Q: How can a nanobody hold a surface where greasy helix faces lie beside a strand's polar backbone and a few acidic side chains? That is the site on this profilin from Strongyloidea.

The target sequence is: MNKVTDFDSSPNWITQEEAAAAGRGFANKDGLLGTGLKFEGEKYFVLNADDDRVIGKKGSQGFFIYKTGQAVIISIYEGGVQPEACSKTTGALADYFKSINY

The starting nanobody is: QVQLVETGGGLVQAGGSLRLSCVASGGNFSKYFFGWFRQAPGKERDFVAGIFPSDGTTYYQDSVKGRFTISRDNAKNTVYLQMNSLKPEDTAVYYCKAFRMVGGGFLVLRGVWGRGTLVTVSS

A model of the two together, with the target as the first chain:
């Protein structure tokens, strides 16, 4: 039996340690490509890693990470219907932050 | 998981005003950075305005500064975008998004992607 759970009072989406590992990965992109990243307890393959963007997948799920001067923006999508929306939205926020040196 | 519904779009003449609403349900509204984004046909999705939790610091794309105001009402779990002095260039579908703040400057977007609300500004 599956209960609907209120996720907001729980930190279970992405833990602080999972986010920190993603952030540290920009300094070790080859390591990321080899080991992947873990989000919400699930391991994702890293498909591409640039100086300010990391892309990964786990089956039909995936993520986009954009790094700015002071922020790391992570989006996670389920199913194939949202990859473009995730990329465009996180990218738009990242671009704005960069334009103001944030 | 936070769910967001955007409303308030419509047809307005240049120089007019509209107020968009983004009603959030589920989750702890006070923990999220909220951003308004827009996408015109054939163009990339752009950031419009954002509001941080805690101190309520706001940010605006240069093209809307002085004309648009983002605000939040924690009692109603609602984020607003007051759009004044509208121009035809503001025509777009507007989207509201919530990013969970995870210490150390991390913003995490996860959840259902809404349809947005259409704003059409006629000259």
């Amino acid at each position: 039996m599956n209960k609907v759970t209120d996720f907001d009072s729980s930190p279970n989406w992405i833990t602080q340690e999972e986010a920190a590992a993603a952030g540290r990965g920009f300094a070790n992109k080859d390591g990321l490509l080899g080991t992947g990243l873990k989000f919400e307890g699930e391991k994702y393959f890293v498909l591409n890693a640039d100086d300010d963007r990391v892309i990964g997948k786990k089956g039909s799920q995936g993520f986009f990470i954009y790094k700015t001067g002071q922020a790391v923006i992570i989006s996670i999508y389920e199913g194939g219907v949202q990859p473009e929306a995730c990329s465009k939205t996180t990218g738009a926020l990242a671009d704005y932050f960069k334009s103001i040196n944030y | 998981q936070v769910q967001l519904v955007e409303t308030g779009g419509g047809l307005v003449q240049a120089g007019g005003s509209l107020r968009l609403s983004c009603v959030a349900s589920g989750g702890n509204f006070s923990k999220y950075f909220f951003g308004w984004f827009r996408q015109a046909p054939g163009k990339e999705r752009d950031f419009v305005a954002g509001i941080f939790p805690s101190d309520g610091t706001t940010y605006y794309q240069d093209s809307v500064k002085g004309r648009f105001t983002i605000s939040r009402d924690n009692a109603k779990n609602t984020v607003y975008l007051q759009m004044n002095s509208l121009k035809p260039e503001d025509t777009a579908v507007y989207y509201c998004k919530a990013f969970r703040m995870v210490g150390g400057g991390f913003l995490v977007l996860r959840g259902v992607w809404g349809r947005g609300t259409l704003v059409t500004v006629s000259s």

A: It has to cover hydrocarbon without leaving buried polar groups unpaired. The starting design runs CDR3 along the target strand from Val72 to Ile76 and sets aromatic residues against the helix bearing target Leu93, Tyr96 and Phe97. Numbering is sequential along each chain, not an antibody scheme. All structures and affinity changes here are computed from modelled interfaces, not measured.

Q: The first mutant changes the binder's Phe29 to Lys and Phe99 to Ile. Phe29 in CDR1 has no steady contact, while Phe99 in CDR3 rests on target Ile73 and Leu93. What happens?

A: The pair is expected to reduce affinity sharply. Lys29 stays clear of the target, and Ile99 only grazes Leu93. Losing the ring probably leaves that hydrophobic patch poorly covered, though neither mutation is tested alone.

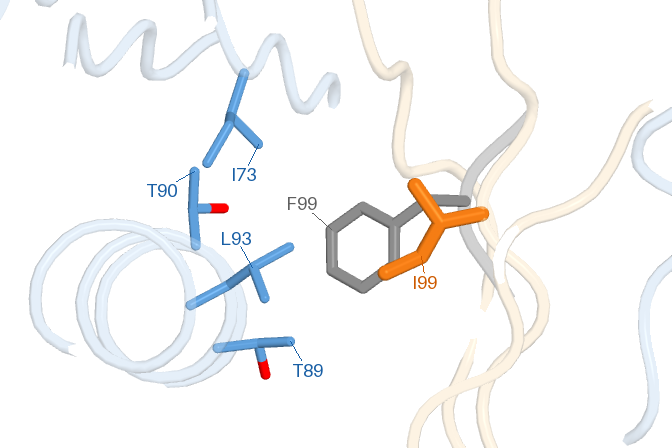
Phe99 to Ile near target Ile73 and Leu93, with the old side chain gray, the new one orange and target residues blue. Each close-up shows one of several predicted models, with close polar atoms joined by dashes; the discussion ignores those that don't recur across predictions.

Q: What about Val108 to Ile, where CDR3 lies against target Ile14 and Ile74?

A: Predicted affinity is essentially unchanged. Ile108 keeps Ile14 but not Ile74, so the extra carbon seems to add nothing useful. The starting design remains the current lead.

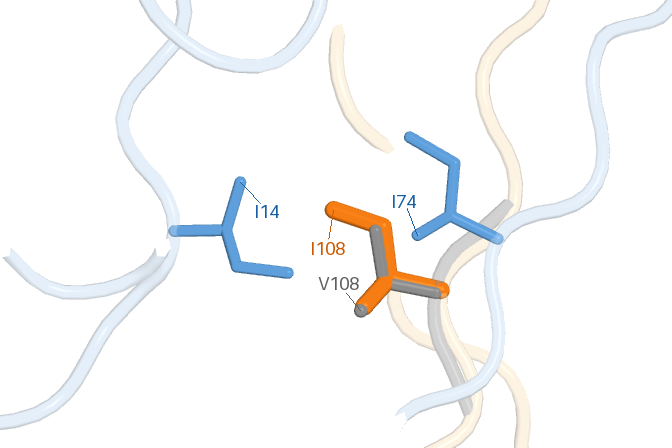
Val108 to Ile, with target Ile14 and Ile74.

Q: Val102, also in CDR3, touches target Gln16. How does Val102 to Leu fare?

A: It is expected to enhance affinity, and becomes the current lead. Leu102 still meets Gln16, and the binder's Gly103 gains a backbone hydrogen bond to that residue. Leucine may settle the loop more favorably.

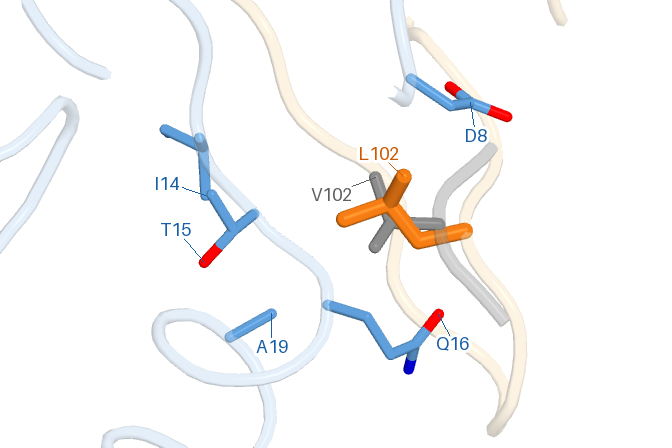
Val102 to Leu beside target Ile14, Thr15, Gln16 and Ala19.

Q: And Asn28 to Thr, where CDR1 meets target Phe7?

A: Affinity is expected to hold about level, so the current lead stays. Thr28 hydrogen-bonds to target Asp6 instead, and the binder's Tyr32 bonds to target Asp8. Such bonds may merely replace bonds to water.

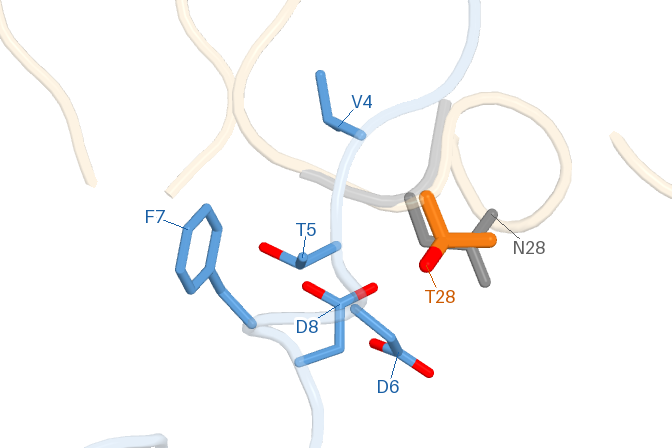
Asn28 to Thr near target Asp6, Phe7 and Asp8.

Q: Leu107 in CDR3 pairs its backbone with target Val72 and Ile74, and its side chain touches target Phe97. What does Leu107 to Ile do?

A: It is expected to reduce affinity greatly. Ile107 keeps those contacts and adds target Ile73, which the binder's Phe99 loses. The contacts hardly explain so large a drop, but branching next to the backbone may fit badly here.

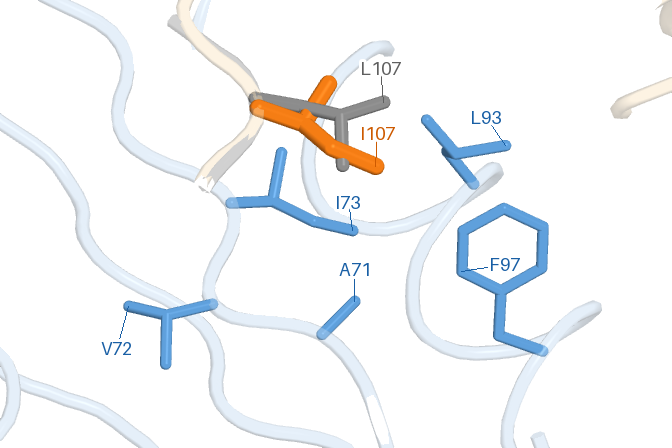
Leu107 to Ile among target Val72, Ile73, Leu93 and Phe97.

Q: Suppose the residue against target Gln16 changes again, Leu102 to Asn?

A: That is expected to reduce affinity steeply. Asn102 only brushes the target from Trp13 to Gln16 and at Ala19, and the bond from the binder's Gly103 disappears. An amide of similar size apparently cannot replace hydrocarbon here.

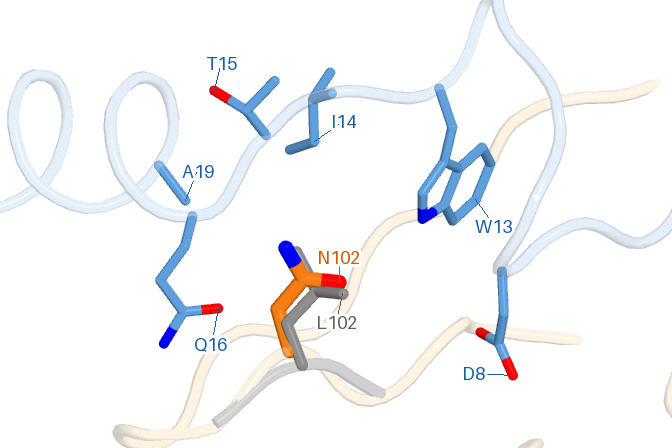
Leu102 to Asn, with target Trp13 through Gln16 and Ala19.

Q: Now take Leu107 to Tyr with Val108 to Lys. In the current lead, Leu107 pairs with the target strand and touches Phe97, and Val108 touches target Ile14.

A: Together they are expected to reduce affinity severely. The binder shifts, and Tyr107 loses target Phe97 and its backbone bond to Val72. Lys108 reaches target Trp13 and forms a salt bridge with Glu40, but the binder's Phe106 slips off target Ala20 and Gly23. Either mutation could be unseating the loop.

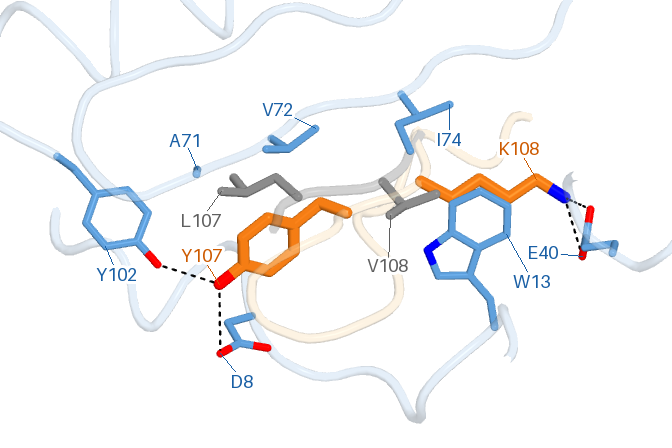
Leu107 to Tyr and Val108 to Lys, with target Trp13, Glu40, Val72 and Ile74.

Q: Phe106 in CDR3 covers target Ala19, Ala20, Gly23 and Val72. What comes of Phe106 to Leu?

A: The mutant is expected to reduce affinity. Leu106 retains only Ala19 and Val72. Alanine and glycine leave a shallow surface on that helix, which a broad ring probably covers better.

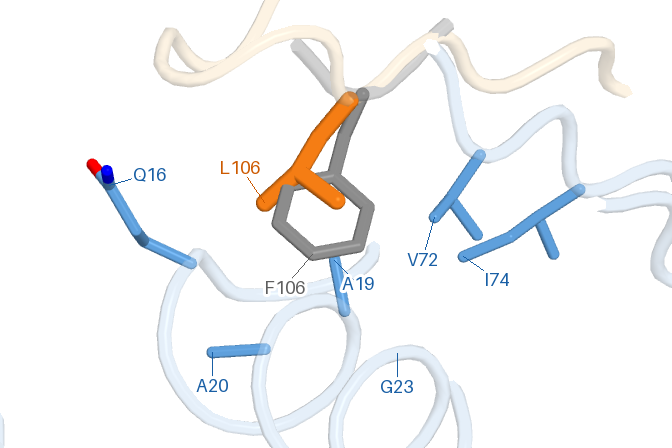
Phe106 to Leu against target Ala19, Ala20, Gly23 and Val72.

Q: Leu109 in CDR3 makes backbone bonds to target Ile74 and Ile76 and leans on Ser75. How about Leu109 to Asn?

A: This is expected to enhance affinity, and is carried into the current lead. Asn109 keeps the strand pairing and adds hydrogen bonds to Ser75 and the backbone of Ile74. The amide likely satisfies polar groups that leucine could only cover.

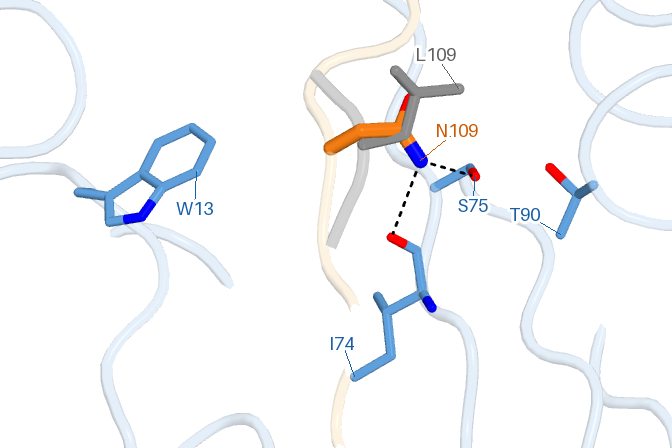
Leu109 to Asn beside target Ile74 and Ser75.

Q: What about Gly105 to Lys with Gly111 to Asp? These CDR3 glycines make backbone bonds to target Val72 and Ile76, respectively.

A: The combination is expected to enhance affinity, and both join the current lead. The backbone bonds persist, and Asp111 adds contact with target Tyr77 and Cys86. In the framework, Glu44 meets target Lys88, while Arg45 lets go of target Thr89. Replacing glycines may stiffen the loop, but the credit cannot be divided.

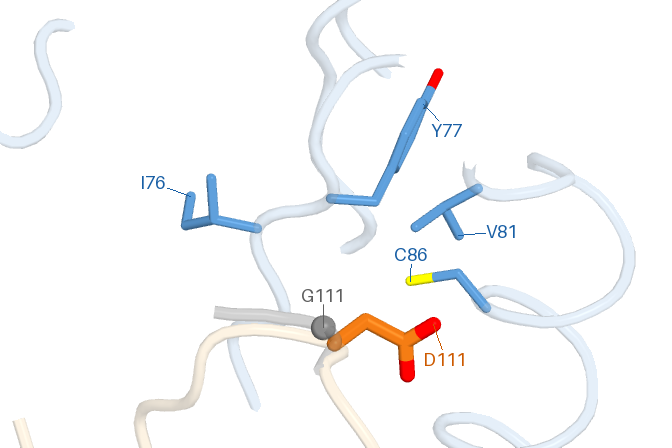
Gly111 to Asp near target Ile76, Tyr77 and Cys86.

Q: Phe33 in CDR1 touches target Leu93 and Phe97, and Arg110 in CDR3 forms salt bridges with target Glu40 and Glu78. What follows from Phe33 to Thr with Arg110 to Asn?

A: They are expected to reduce affinity heavily. Thr33 has no lasting contact, Asn110 rests on target Trp13 without the salt bridges, and the binder's Asp111 loses its backbone bond to target Ile76. Lost packing, lost charge pairing or both could be responsible.

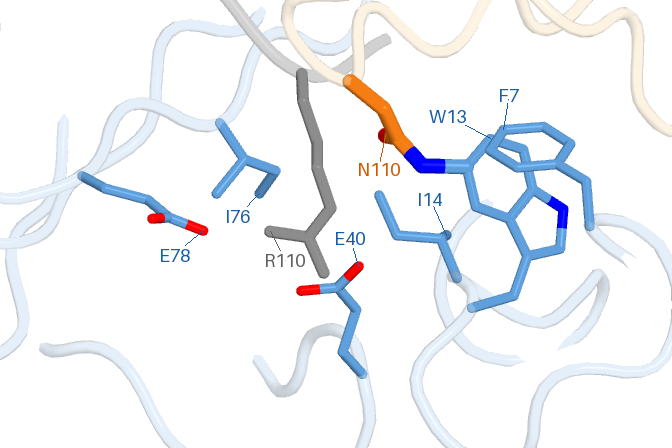
Arg110 to Asn, with target Trp13, Glu40 and Glu78.

Q: Tyr32 in CDR1 now lies on target Phe7. Does Tyr32 to Lys matter?

A: Affinity is predicted to stay much the same, and the mutation is not kept. Lys32 holds Phe7 and adds a salt bridge to target Asp8, but competition from water may cancel the benefit.

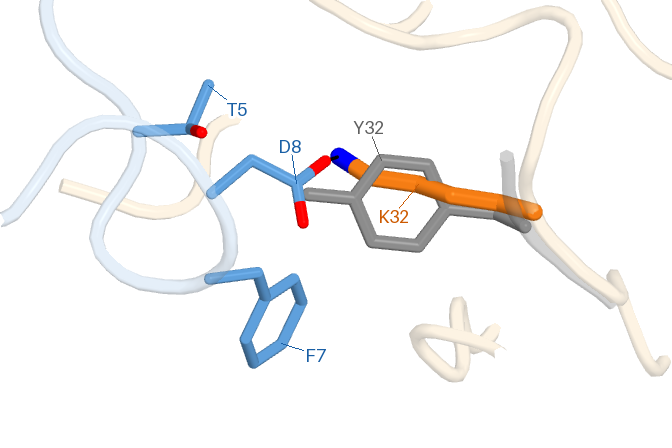
Tyr32 to Lys near target Phe7 and Asp8.

Q: And Phe34 to Ile with Leu102 to Val? Phe34 in CDR1 has no steady contact, and Leu102 now only skims target Ile14, Thr15, Gln16 and Ala19.

A: No real change in affinity is expected, so the current lead stands. Ile34 stays off the target, and Val102 presses on Gln16. Leucine's earlier advantage may depend on the surrounding loop, or the other mutation may mask it.

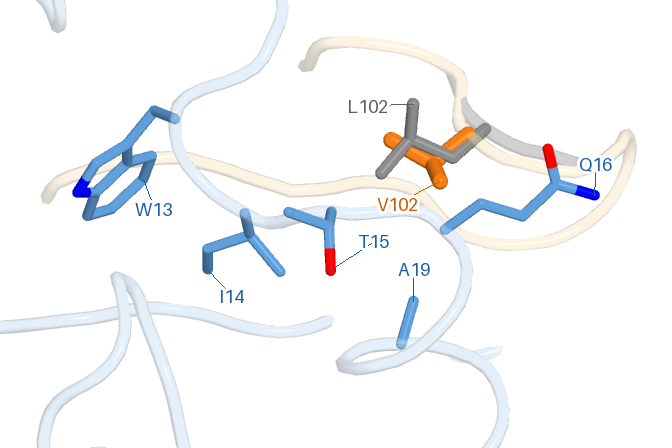
Leu102 to Val beside target Ile14, Thr15, Gln16 and Ala19.

Q: What if Phe33 to Ala removes the ring on target Leu93 and Phe97?

A: Predicted affinity barely moves, and the current lead keeps Phe33. Ala33 makes no stable contact, so the ring seems dispensable. That points toward the loss of Arg110 in the earlier pair, although threonine may behave differently from alanine.

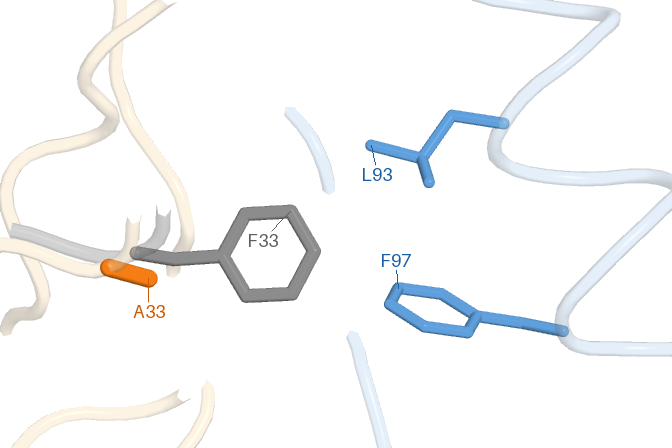
Phe33 to Ala, with target Leu93 and Phe97.

Q: Consider Leu102 to Ile with Leu107 to Phe. Leu102 grazes the stretch around target Gln16, while Leu107 pairs with the target strand and touches Ile73 and Phe97.

A: This mutant is expected to reduce affinity. Ile102 contacts Gln16, and Phe107 adds target Ala71 and Tyr102, but the binder's Phe33 and Phe52 both lose Phe97. The larger ring may crowd its neighbors, though Ile102 could contribute.

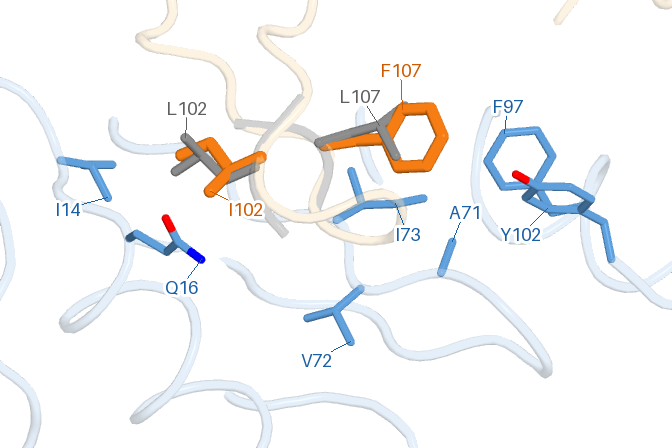
Leu107 to Phe and Leu102 to Ile, with target Gln16, Ile73, Phe97 and Tyr102.

Q: How does Val108 to Glu fare, given valine's contacts with target Ile14 and Ile74?

A: It is expected to reduce affinity substantially. Glu108 lies on target Trp13 and Ile14 but leaves Ile74, and the binder's Leu107 loses target Phe97. Burying an unpaired charge among hydrophobic residues is probably costly.

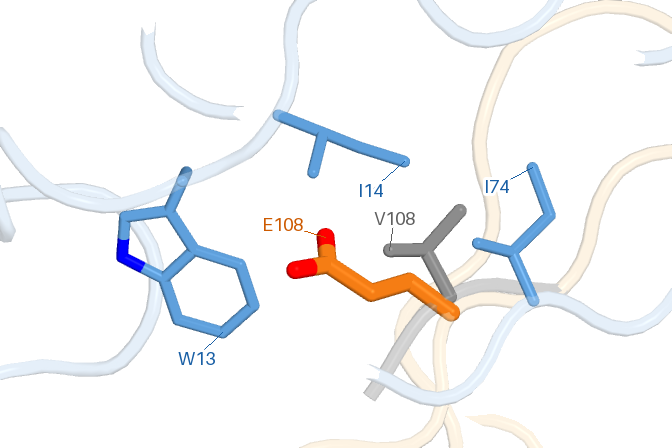
Val108 to Glu among target Trp13, Ile14 and Ile74.

Q: Lys105 holds target Val72 through its backbone. What about Lys105 to Ser?

A: The expected effect on affinity is negligible, and Lys105 stays. Ser105 keeps that bond and adds one to the backbone of target Gln70. The lysine's charge therefore seems unimportant to the earlier gain.

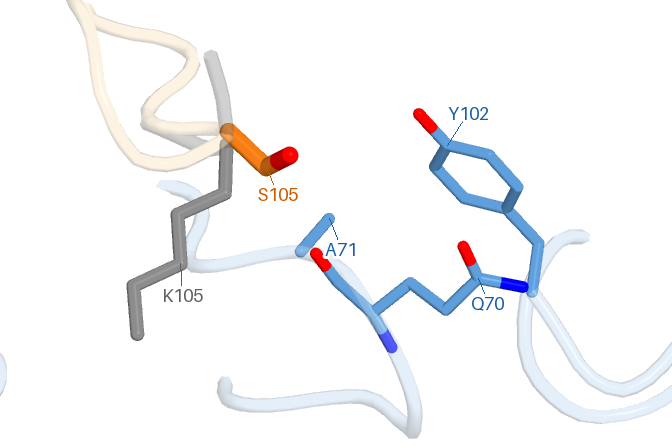
Lys105 to Ser near target Gln70 and Ala71.

Q: And Leu107 to Asn, at the strand-paired position touching target Ile73 and Phe97?

A: It is expected to reduce affinity by a wide margin. Asn107 keeps its backbone bonds and Ile73 but loses Phe97, and the binder's Val108 loses target Ile74. This hydrophobic spot probably offers an amide no compensation for shedding water.

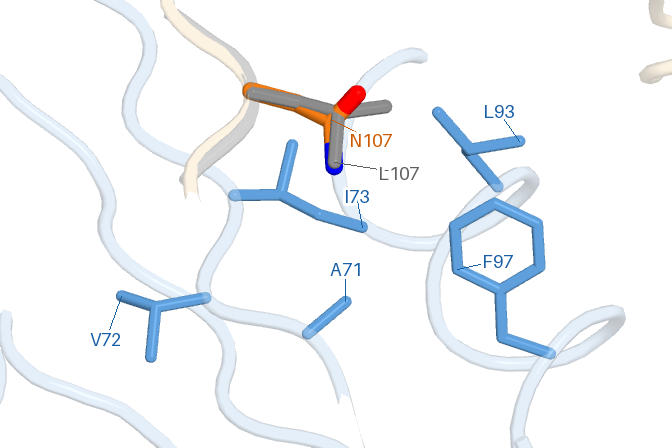
Leu107 to Asn among target Val72, Ile73, Leu93 and Phe97.

Q: Which design is best overall?

A: The current lead, carrying Val102 to Leu, Gly105 to Lys, Leu109 to Asn and Gly111 to Asp. Together these are expected to enhance affinity greatly over the start, and the interface is modelled with confidence.

Its sequence is: QVQLVETGGGLVQAGGSLRLSCVASGGNFSKYFFGWFRQAPGKERDFVAGIFPSDGTTYYQDSVKGRFTISRDNAKNTVYLQMNSLKPEDTAVYYCKAFRMLGGKFLVNRDVWGRGTLVTVSS

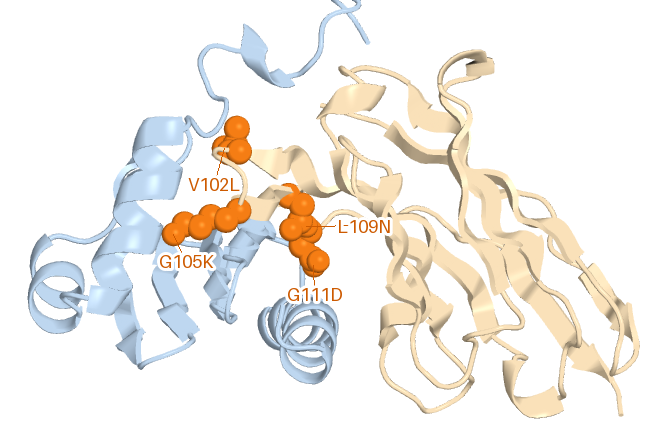
The final complex, with the target pale blue, the binder pale orange and side chains that differ from the start as orange spheres.

Q: What does this target want from a binder?

A: The predictions favor a CDR3 paired with target Val72, Ile74 and Ile76, with each side chain matched to its surroundings. On the binder, that means a broad ring at 106, leucine specifically at 107, valine or isoleucine at 108, an aliphatic residue at 102, and asparagine at 109 to bond with target Ser75. Evidence from paired mutations also favors Phe99 over target Ile73 and Leu93, Arg110 between target Glu40 and Glu78, and Asp111 against target Tyr77 and Cys86. The binder's Phe47, Phe52 and Tyr59 cover the helix around target Tyr96, but are untested.

Binder positions 28, 32, 33 and 105 look tolerant, and new polar bonds there bring no clear predicted gain. The predictions argue against amides at 102 or 107, charge at 108, a smaller side chain at 106, and early branching or probably extra bulk at 107.